The target is a Panacea domain-containing protein from Bacillota, and the sequence shown may be a single domain of it. Its binding site spans helices and loops, mixing aromatic side chains with polar groups and exposed backbone.

Target sequence: MYKALDIARYILYIYTQMGLPITNLKLQKMLYFVQRESLRVNDEAMFKEVIEAWQFGPVVPEVYYRYAGYGGMKIEVFEDPKIYINSNDINLIDNVIERYKNQNPWLMVDETHSRGLAWDRACSNCQSFYHPIISLEEIKNYG

Starting minibinder, 64 residues: MLSPKELIEEIKENEHYDWYAEYFVYLSKSTSDPRKRREYIEYAEEIVKKAKENGIYIPYDPER

This is the structural model for those sequences.
């Protein structure tokens, strides 16, 4: 299990190396999809930090606030962050990176908003909470 | 997703106004209806104004 910020730095670095730097919005969707894939494929969380349901889909607030200073600008990470991630987890992350590399982040938001999936369920079940938490169990089963 | 009008009414003081403004710019570029395009740009401008009233600067260029 890794820190969400370390996974975020890896994602940002790879996209920068590909010439396809991403915004904080797309970074949040990438973190969610990586977590979902790890739970689906390995029955294990990639990171432990909470994911919240925001208006524009799932967000890892700890990572969001780290990069909030960029606003809507592309986030570039040119230097290798030298983070250890084992080869199985690297392959999982790289597959998600490739799957969404040319995807419009607003279409990624739409995907997370699908009726009956984890985001929708969290919003419906905890309407009295501002930015309800999306549990790992919900992501695994309804992600 | 909430309607454009509902989204503007739901924005809280400490919200990520940049994402809301970017969304309306995205919608303006996704429609072929010139009346809707203008309406979406007006919503984005309203968000920038609301952010400024709360002391929040967002870089905004509807032509991007």
């Amino acid at each position: 299990m890794y820190k969400a910020l370390d996974i975020a730095r890896y994602i940002l670095y790879i996209y920068t190396q590909m010439g396809l730097p991403i915004t904080n919005l797309k970074l949040q969707k990438m973190l969610y999809f990586v977590q979902r894939e790890s739970l689906r494929v390995n029955d294990e969380a990639m990171f432990k930090e909470v994911i919240e349901a925001w208006q524009f889909g799932p967000v890892v607030p700890e990572v969001y606030y780290r990069y909030a200073g960029y606003g809507g600008m592309k986030i570039e990470v040119f230097e290798d962050p030298k983070i250890y991630i084992n080869s199985n987890d690297i392959n999982l992350i790289d597959n998600v990176i490739e799957r969404y590399k040319n995807q419009n982040p607003w279409l990624m938001v739409d995907e997370t908003h699908s009726r009956g999936l984890a985001w929708d369920r969290a919003c419906s079940n905890c309407q009295s909470f501002y930015h309800p938490i999306i549990s790992l169990e919900e992501i695994k089963n309804y992600g | 997703m909430l309607s454009p009008k509902e989204l503007i009414e739901e924005i809280k003081e400490n919200e990520h106004y940049d994402w809301y403004a970017e969304y309306f710019v995205y919608l303006s570029k996704s429609t072929s209806d010139p009346r809707k395009r203008r309406e979406y740009i007006e919503y984005a401008e309203e968000i920038v104004k609301k952010a400024k009233e709360n002391g929040i600067y967002i870089p905004y260029d509807p032509e991007r």

All structures and binding effects described here come from computation, not experiment. Each step makes mutations in the binder and compares the result with the best design so far.

## Step 1: Positions 15 and 22

What happens when E15R and E22K turn two acids into bases? The pair is predicted to diminish binding, and the starting design stays. Binder E15, in a loop, had packed against and hydrogen-bonded to target Y130, while E22, in helix 2, only grazed target G72 and W106. The variant has no reliable pose, so its contacts cannot tell us which charge reversal matters.

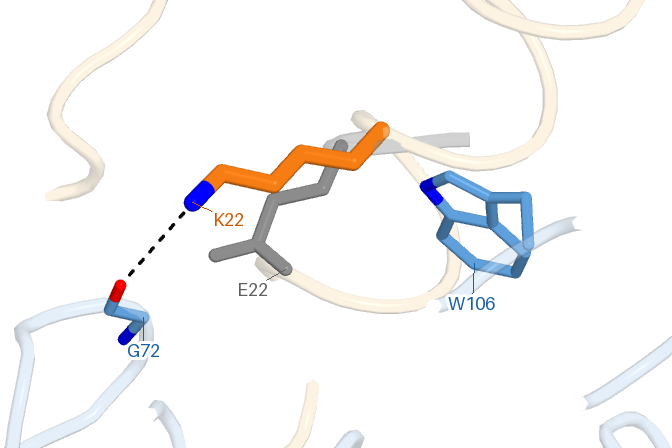
E22K near target G72 and W106, with the old side chain gray, the new one orange and target residues blue. The close-ups each come from a single predicted structure, whose polar contacts are dashed; the description keeps to bonds found in a majority of the models.

## Step 2: Positions 2, 15 and 26

How does the binder take L2F, E15Y and Y26F? Predicted binding is diminished, so we drop all three. Originally, binder L2 rested on target Q55, E15 on Y130, and Y26 on W106. Replacing E15 may cost its hydrogen bond, but the new placement is too uncertain to confirm that.

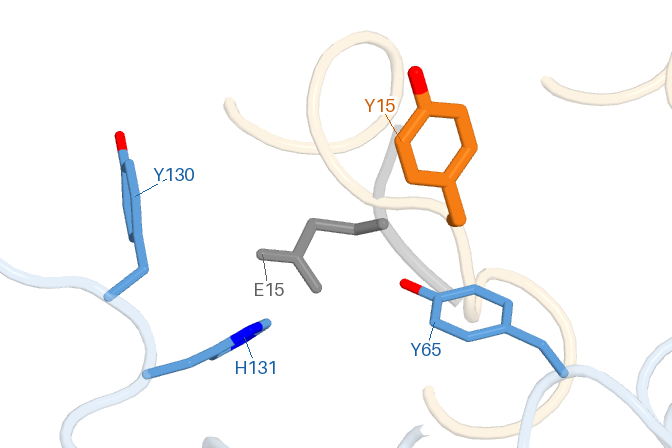
E15Y with target Y65, Y130 and H131.

## Step 3: Positions 18, 23 and 26

What if D18L, Y23F and Y26L make helix 2 more hydrophobic? This is predicted to diminish binding sharply and is set aside. Binder D18 had lain against target G71, Y23 against F56 and W106, and Y26 against W106. No dependable pose emerges, and the loss cannot be pinned on one mutation. Extra hydrophobicity is evidently no guarantee of a better fit.

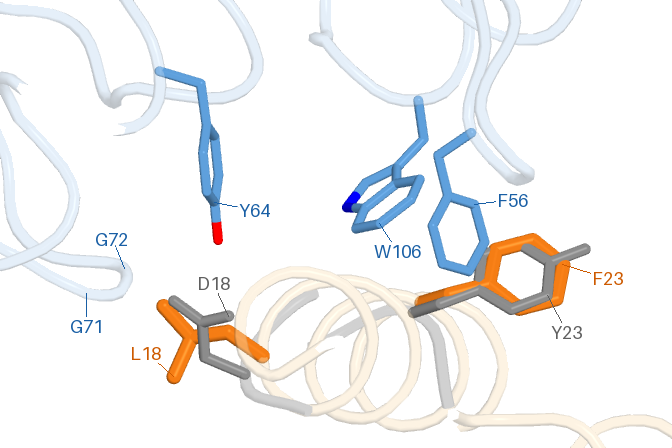
D18L and Y23F, laid onto the earlier pose, with target F56, Y64, G71, G72 and W106.

## Step 4: Positions 1 and 23

Where do M1E and Y23K take us? They are predicted to diminish binding, and the start remains the best design so far. Binder M1 had packed on target F56 and H113, and Y23 on F56 and W106. Charged groups are costly to bury against such rings, a plausible explanation, though the variant's pose is unresolved.

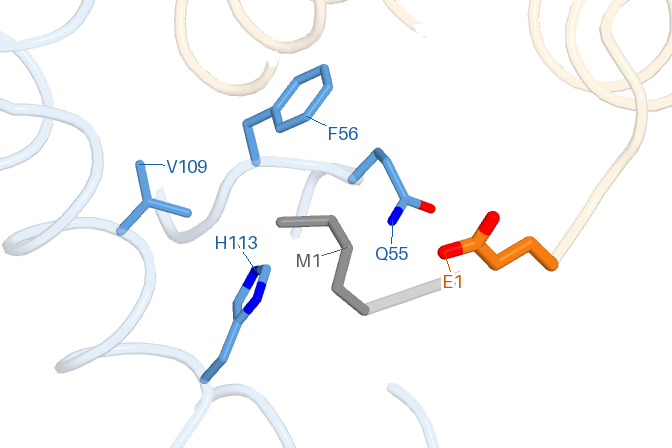
M1E, laid onto the earlier pose, with target Q55, F56, V109 and H113.

## Step 5: Positions 10 and 59

What comes of E10Q and P59T? Together they are predicted to boost binding, and both are carried forward. Neither binder position had a steady target contact. Now Q10, in helix 1, brushes target Q55, and binder M1 also packs on Q55, while T59, in a loop, still has no lasting partner. These modest changes do not clearly explain the gain.

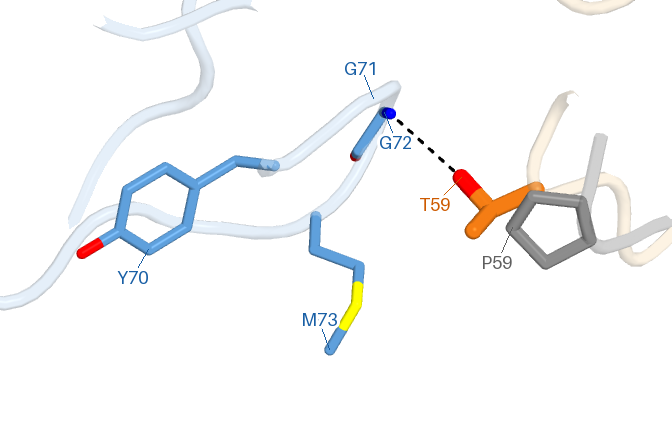
P59T with target Y70, G71, G72 and M73.

## Step 6: Position 23

What does Y23Q do on its own? It is predicted to diminish binding greatly, so the tyrosine stays. Binder Y23 had packed against target F56 and W106, whereas the glutamine variant cannot be placed with confidence. With only one mutation, we can locate the cause: a flexible amide probably cannot replace the broad face that tyrosine offers those rings.

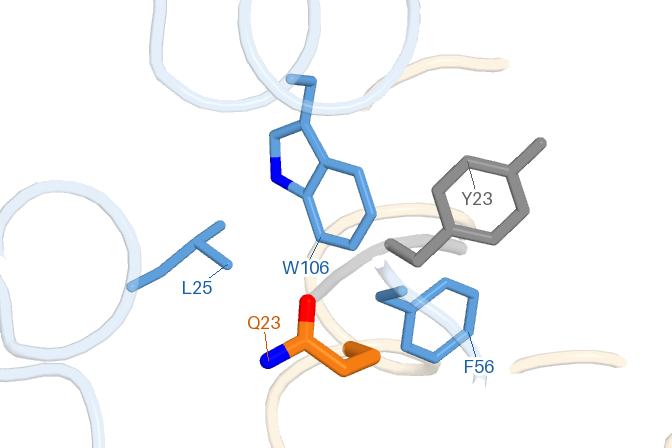
Y23Q with target L25, F56 and W106.

## Step 7: Position 16

What about exchanging one ring for another with H16Y? Predicted binding is essentially unchanged, and histidine is retained. Either ring at this binder loop position packs on target W54, F56 and Y64, which fits the even result. Binder T59 picks up a contact with target M73, to no evident benefit.

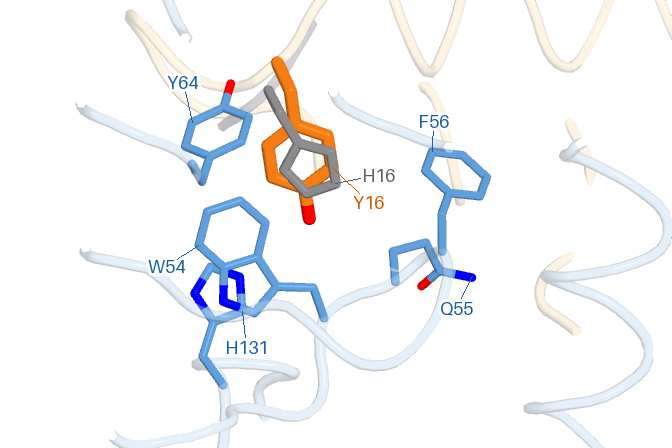
H16Y with target W54, Q55, F56, Y64 and H131.

## Step 8: Position 22

How does shortening an acid with E22D turn out? It is predicted to leave binding about the same and is not adopted. In the best design so far, binder E22 hydrogen-bonds to the backbone of target G72, while D22 merely skims G72 and W106. Binder Q10 meanwhile settles against target Q55. Either the changes offset each other or that hydrogen bond is worth little.

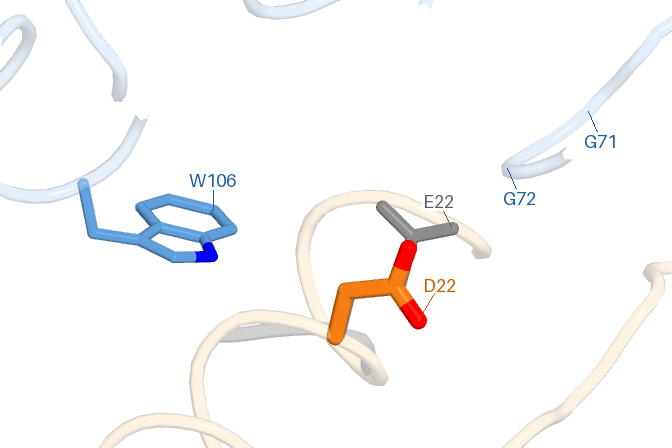
E22D with target G71, G72 and W106.

## Step 9: Positions 12 and 20

What follows from K12I and Y20W? The pair is predicted to diminish binding severely and is discarded. Binder K12, in helix 1, had leaned on target Y130, and Y20, in helix 2, on Q55 and F56. Tryptophan may be too bulky there, but without a trustworthy pose the isoleucine is just as suspect.

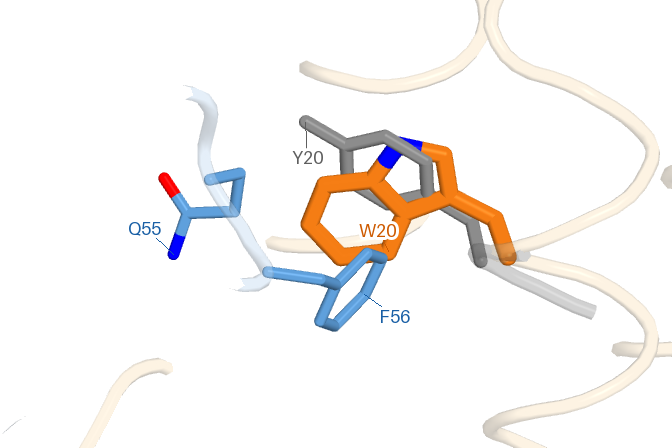
Y20W with target Q55 and F56.

## Step 10: Positions 2 and 15

How do L2F and E15L fare? Predicted binding is much diminished, and neither is kept. Binder F2 packs on target Q55 and F129, where leucine only grazed Q55, and D18 gains a hydrogen bond to the target's G72 backbone. However, L15 gives up glutamate's hydrogen bond and packing with target Y130 for a faint touch on Y64, and binder K12 also leaves Y130. Those losses may outweigh the gains.

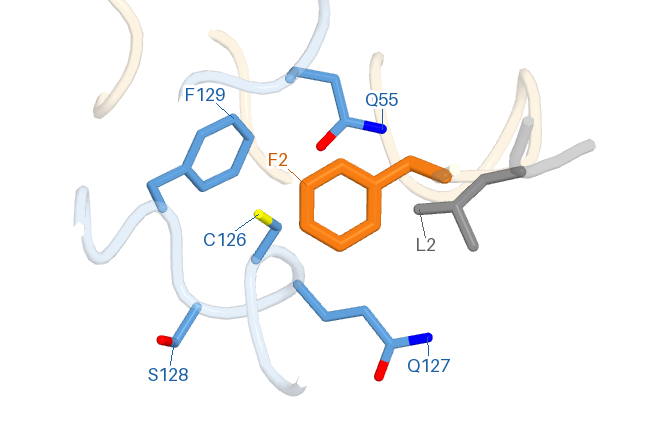
L2F with target Q55, C126, Q127, S128 and F129.

## Step 11: Position 19

What does a smaller ring, W19F, do in helix 2? It is predicted to boost binding and joins the best design so far. Binder W19 had packed on target N24, L25, Q28, W54, F56, V59 and Y64, and F19 keeps all but Q28 and V59. Binder D18 now packs on and hydrogen-bonds to target Y64, and Q10 packs on Q55, although K12 loses Y130. Phenylalanine may fill this pocket while letting its neighbours sit better, so a longer contact list need not mean a better fit.

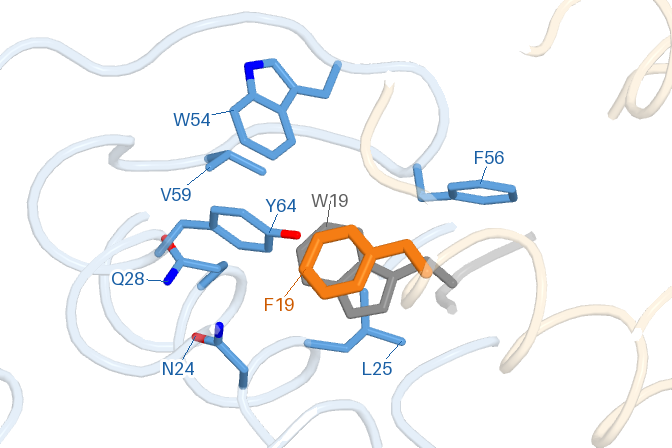
W19F with target N24, L25, Q28, W54, F56, V59 and Y64.

## Step 12: Positions 13, 16 and 44

What is the effect of E13Y, H16Y and A44V? The trio is predicted to boost binding, and we keep it. Binder Y13, in helix 1, reaches target F129, where glutamate had no steady partner. Y16 retains histidine's packing on target W54 and Y64, adds Q55, F56 and H131, and hydrogen-bonds to the Q55 backbone. V44, in helix 3, stays off the interface.

Elsewhere, binder N14 hydrogen-bonds to target H131, and E22 hydrogen-bonds to target T23 and packs on L25. Since H16Y alone was neutral earlier, the gain may come from its companions or from its new setting near binder F19.

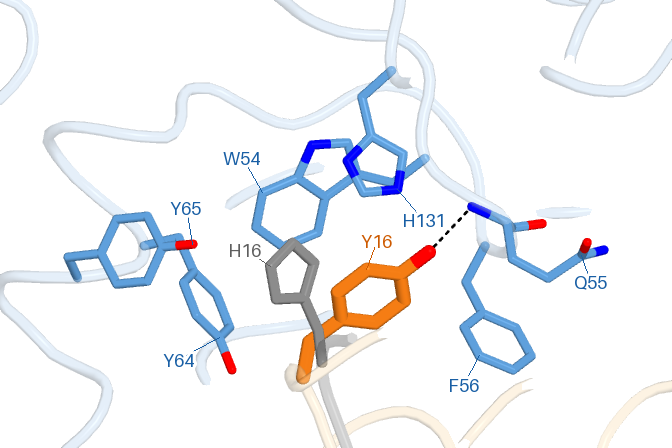
H16Y with target W54, Q55, F56, Y64, Y65 and H131.

## Step 13: Positions 22 and 59

What happens when E22D is paired with T59V? Binding is predicted to get a boost, and both go forward. Binder D22 keeps target W106 but gives up T23, hydrogen bond included, and L25, while binder F19 loses W54. Binder V59 preserves the backbone hydrogen bond that T59 now makes with target G71 and adds packing on M73. Valine's nonpolar branch should suit methionine, though this step does not isolate its contribution.

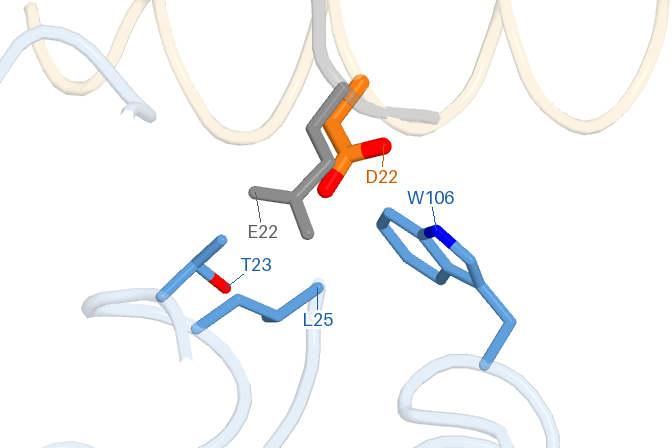
E22D with target T23, L25 and W106.

## Step 14: Positions 16 and 23

What do Y16W and Y23E bring? They are predicted to diminish binding steeply and are left behind. Binder Y16 had nestled among target W54, Q55, F56 and Y64, bonding to the Q55 backbone, while Y23 covered F56 and W106. The variant finds no convincing pose. Tryptophan lacks tyrosine's hydroxyl and glutamate lacks its ring, so either could be responsible.

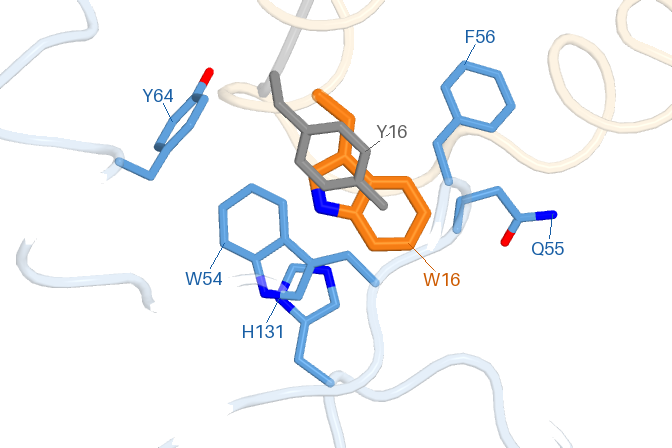
Y16W with target W54, Q55, F56, Y64 and H131.

## Step 15: Positions 16 and 19

How does the design respond to Y16F and F19L? Predicted binding is strongly diminished, so both are dropped. Binder F16 holds target W54 and Y64 but loses F56 and Q55, including the backbone hydrogen bond. L19 keeps target L25 and F56 and trades N24 and Y64 for W106. Binder Q10 and N14 also lose their hydrogen bonds to the target. Removing a hydroxyl and a ring together seems to loosen the surrounding network.

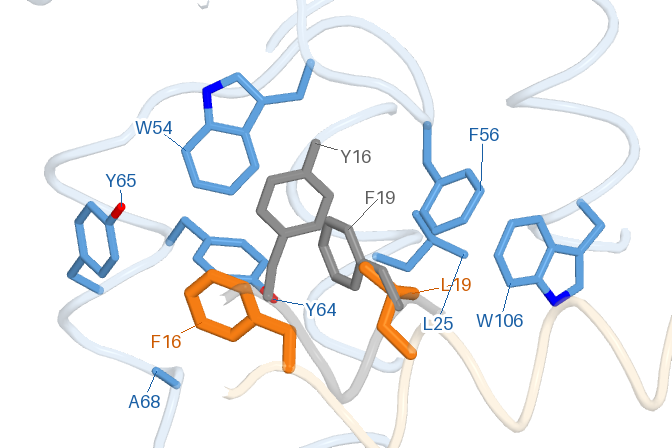
F19L and Y16F with target L25, W54, F56, Y64, Y65, A68 and W106.

## Step 16: Positions 14 and 58

What do the loop mutations N14S and I58L do? They are predicted to diminish binding markedly and are not retained. Binder S14 loses asparagine's hydrogen bond to target H131, perhaps for lack of reach, and L58 only skims G71, where isoleucine packed. Binder Q10 also leaves target Q55, and Y16 loses its bond to that residue's backbone. Conservative mutations can thus be felt well beyond their own positions.

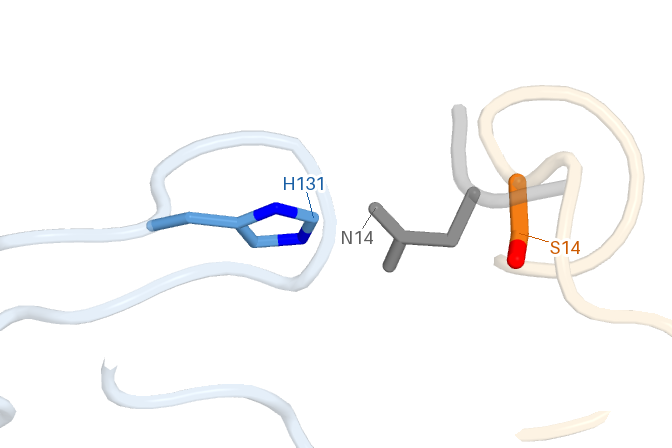
N14S with target H131.

## Step 17: Positions 15, 22 and 23

Where do E15Q, D22E and Y23F lead? The set is predicted to diminish binding substantially and is rejected. Binder Q15 loses a faint contact with target Y64, E22 regains T23 and L25, and F23 packs on F56 and W106 as tyrosine did. The pose shifts, however: binder F19 recovers target W54, while L2 and Q10 both leave Q55. That departure may matter more than the local gains, but its cause is unclear.

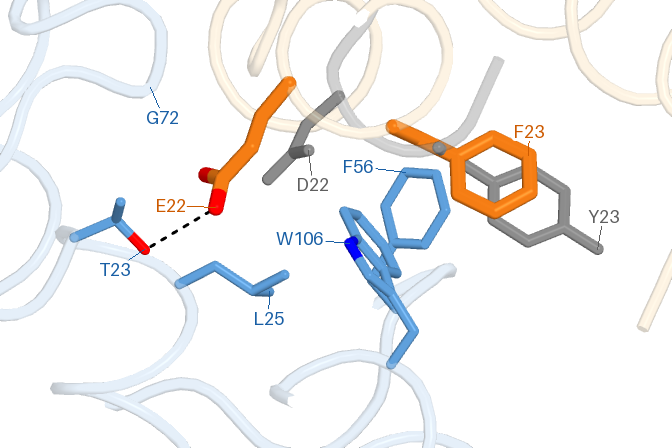
D22E and Y23F with target T23, L25, F56, G72 and W106.

## Step 18: Positions 10, 16 and 40

What if Q10F, Y16F and Y40F place three phenylalanines? Predicted binding is heavily diminished, and the best design so far stands. Binder Q10 and Y16 had both hydrogen-bonded to target Q55, while Y40, in helix 3, had no steady contact. Phenylalanine's side chain cannot make these bonds, a likely cost, though no reliable pose is available to check.

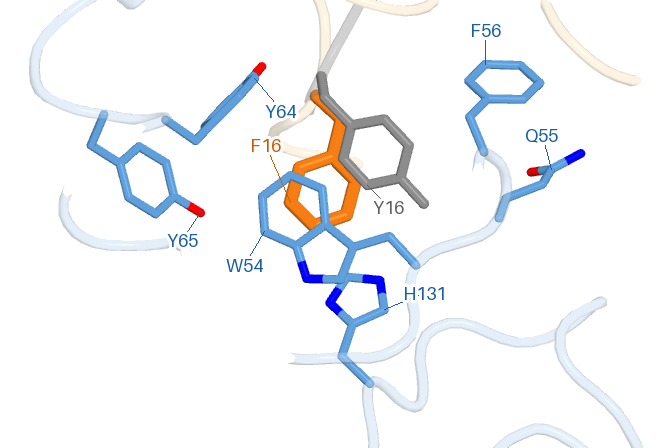
Y16F with target W54, Q55, F56, Y64, Y65 and H131.

## Step 19: Positions 10 and 14

What results from Q10Y and N14D? The pair is predicted to diminish binding by a wide margin and is not kept. Binder Y10 packs on target F129, abandoning glutamine's packing and hydrogen bond with Q55. D14 still hydrogen-bonds to target H131. Losing Q55 is the more visible explanation, although the added negative charge could contribute.

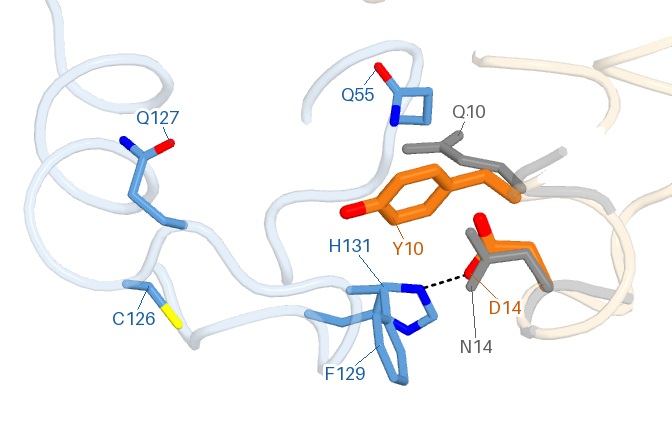
Q10Y and N14D with target Q55, C126, Q127, F129 and H131.

## The resulting design

The best design overall comes from step 13 and carries E10Q, E13Y, H16Y, W19F, E22D, A44V and P59V. It is predicted to bind far better than the start, with a confidently modelled interface.

Final sequence: MLSPKELIEQIKYNEYYDFYADYFVYLSKSTSDPRKRREYIEYVEEIVKKAKENGIYIVYDPER

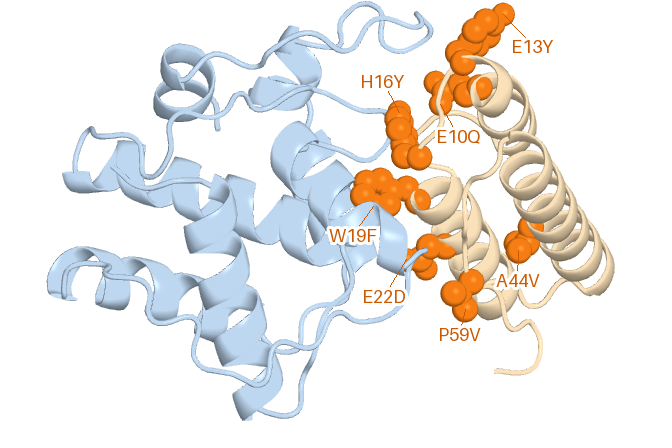
The whole final complex, with the target pale blue, the binder pale orange and side chains that differ from the start as orange spheres.

## What this target wants

The predictions favor an aromatic core around target F56, Y64 and W106. At binder position 19, phenylalanine is preferred to tryptophan. Position 23 favors tyrosine: glutamine alone is very costly, and every combination replacing it scores lower in predicted binding. Position 16 does best with tyrosine in the later designs, offering both a ring and a hydrogen bond to the target's Q55 backbone. Binder Y20 and Y26 extend this surface over target F56 and W106.

Around that core, the favored design uses polar side chains: binder Q10 bonds to target Q55, N14 to H131, and D18 to Y64. Short, acidic D22 rests on target W106. At the edges, binder M1, L2 and L7 pack on target Q55, Y13 on F129, and the loop from Y57 to V59 along Y70, G71 and M73. Most of these preferences rest on combined mutations or modelled contacts, so they are less certain.

The predictions argue against putting charged or flexible polar groups in place of the core rings, swapping hydrogen-bonding side chains for purely hydrophobic ones, and gaining contacts elsewhere at the expense of target Q55.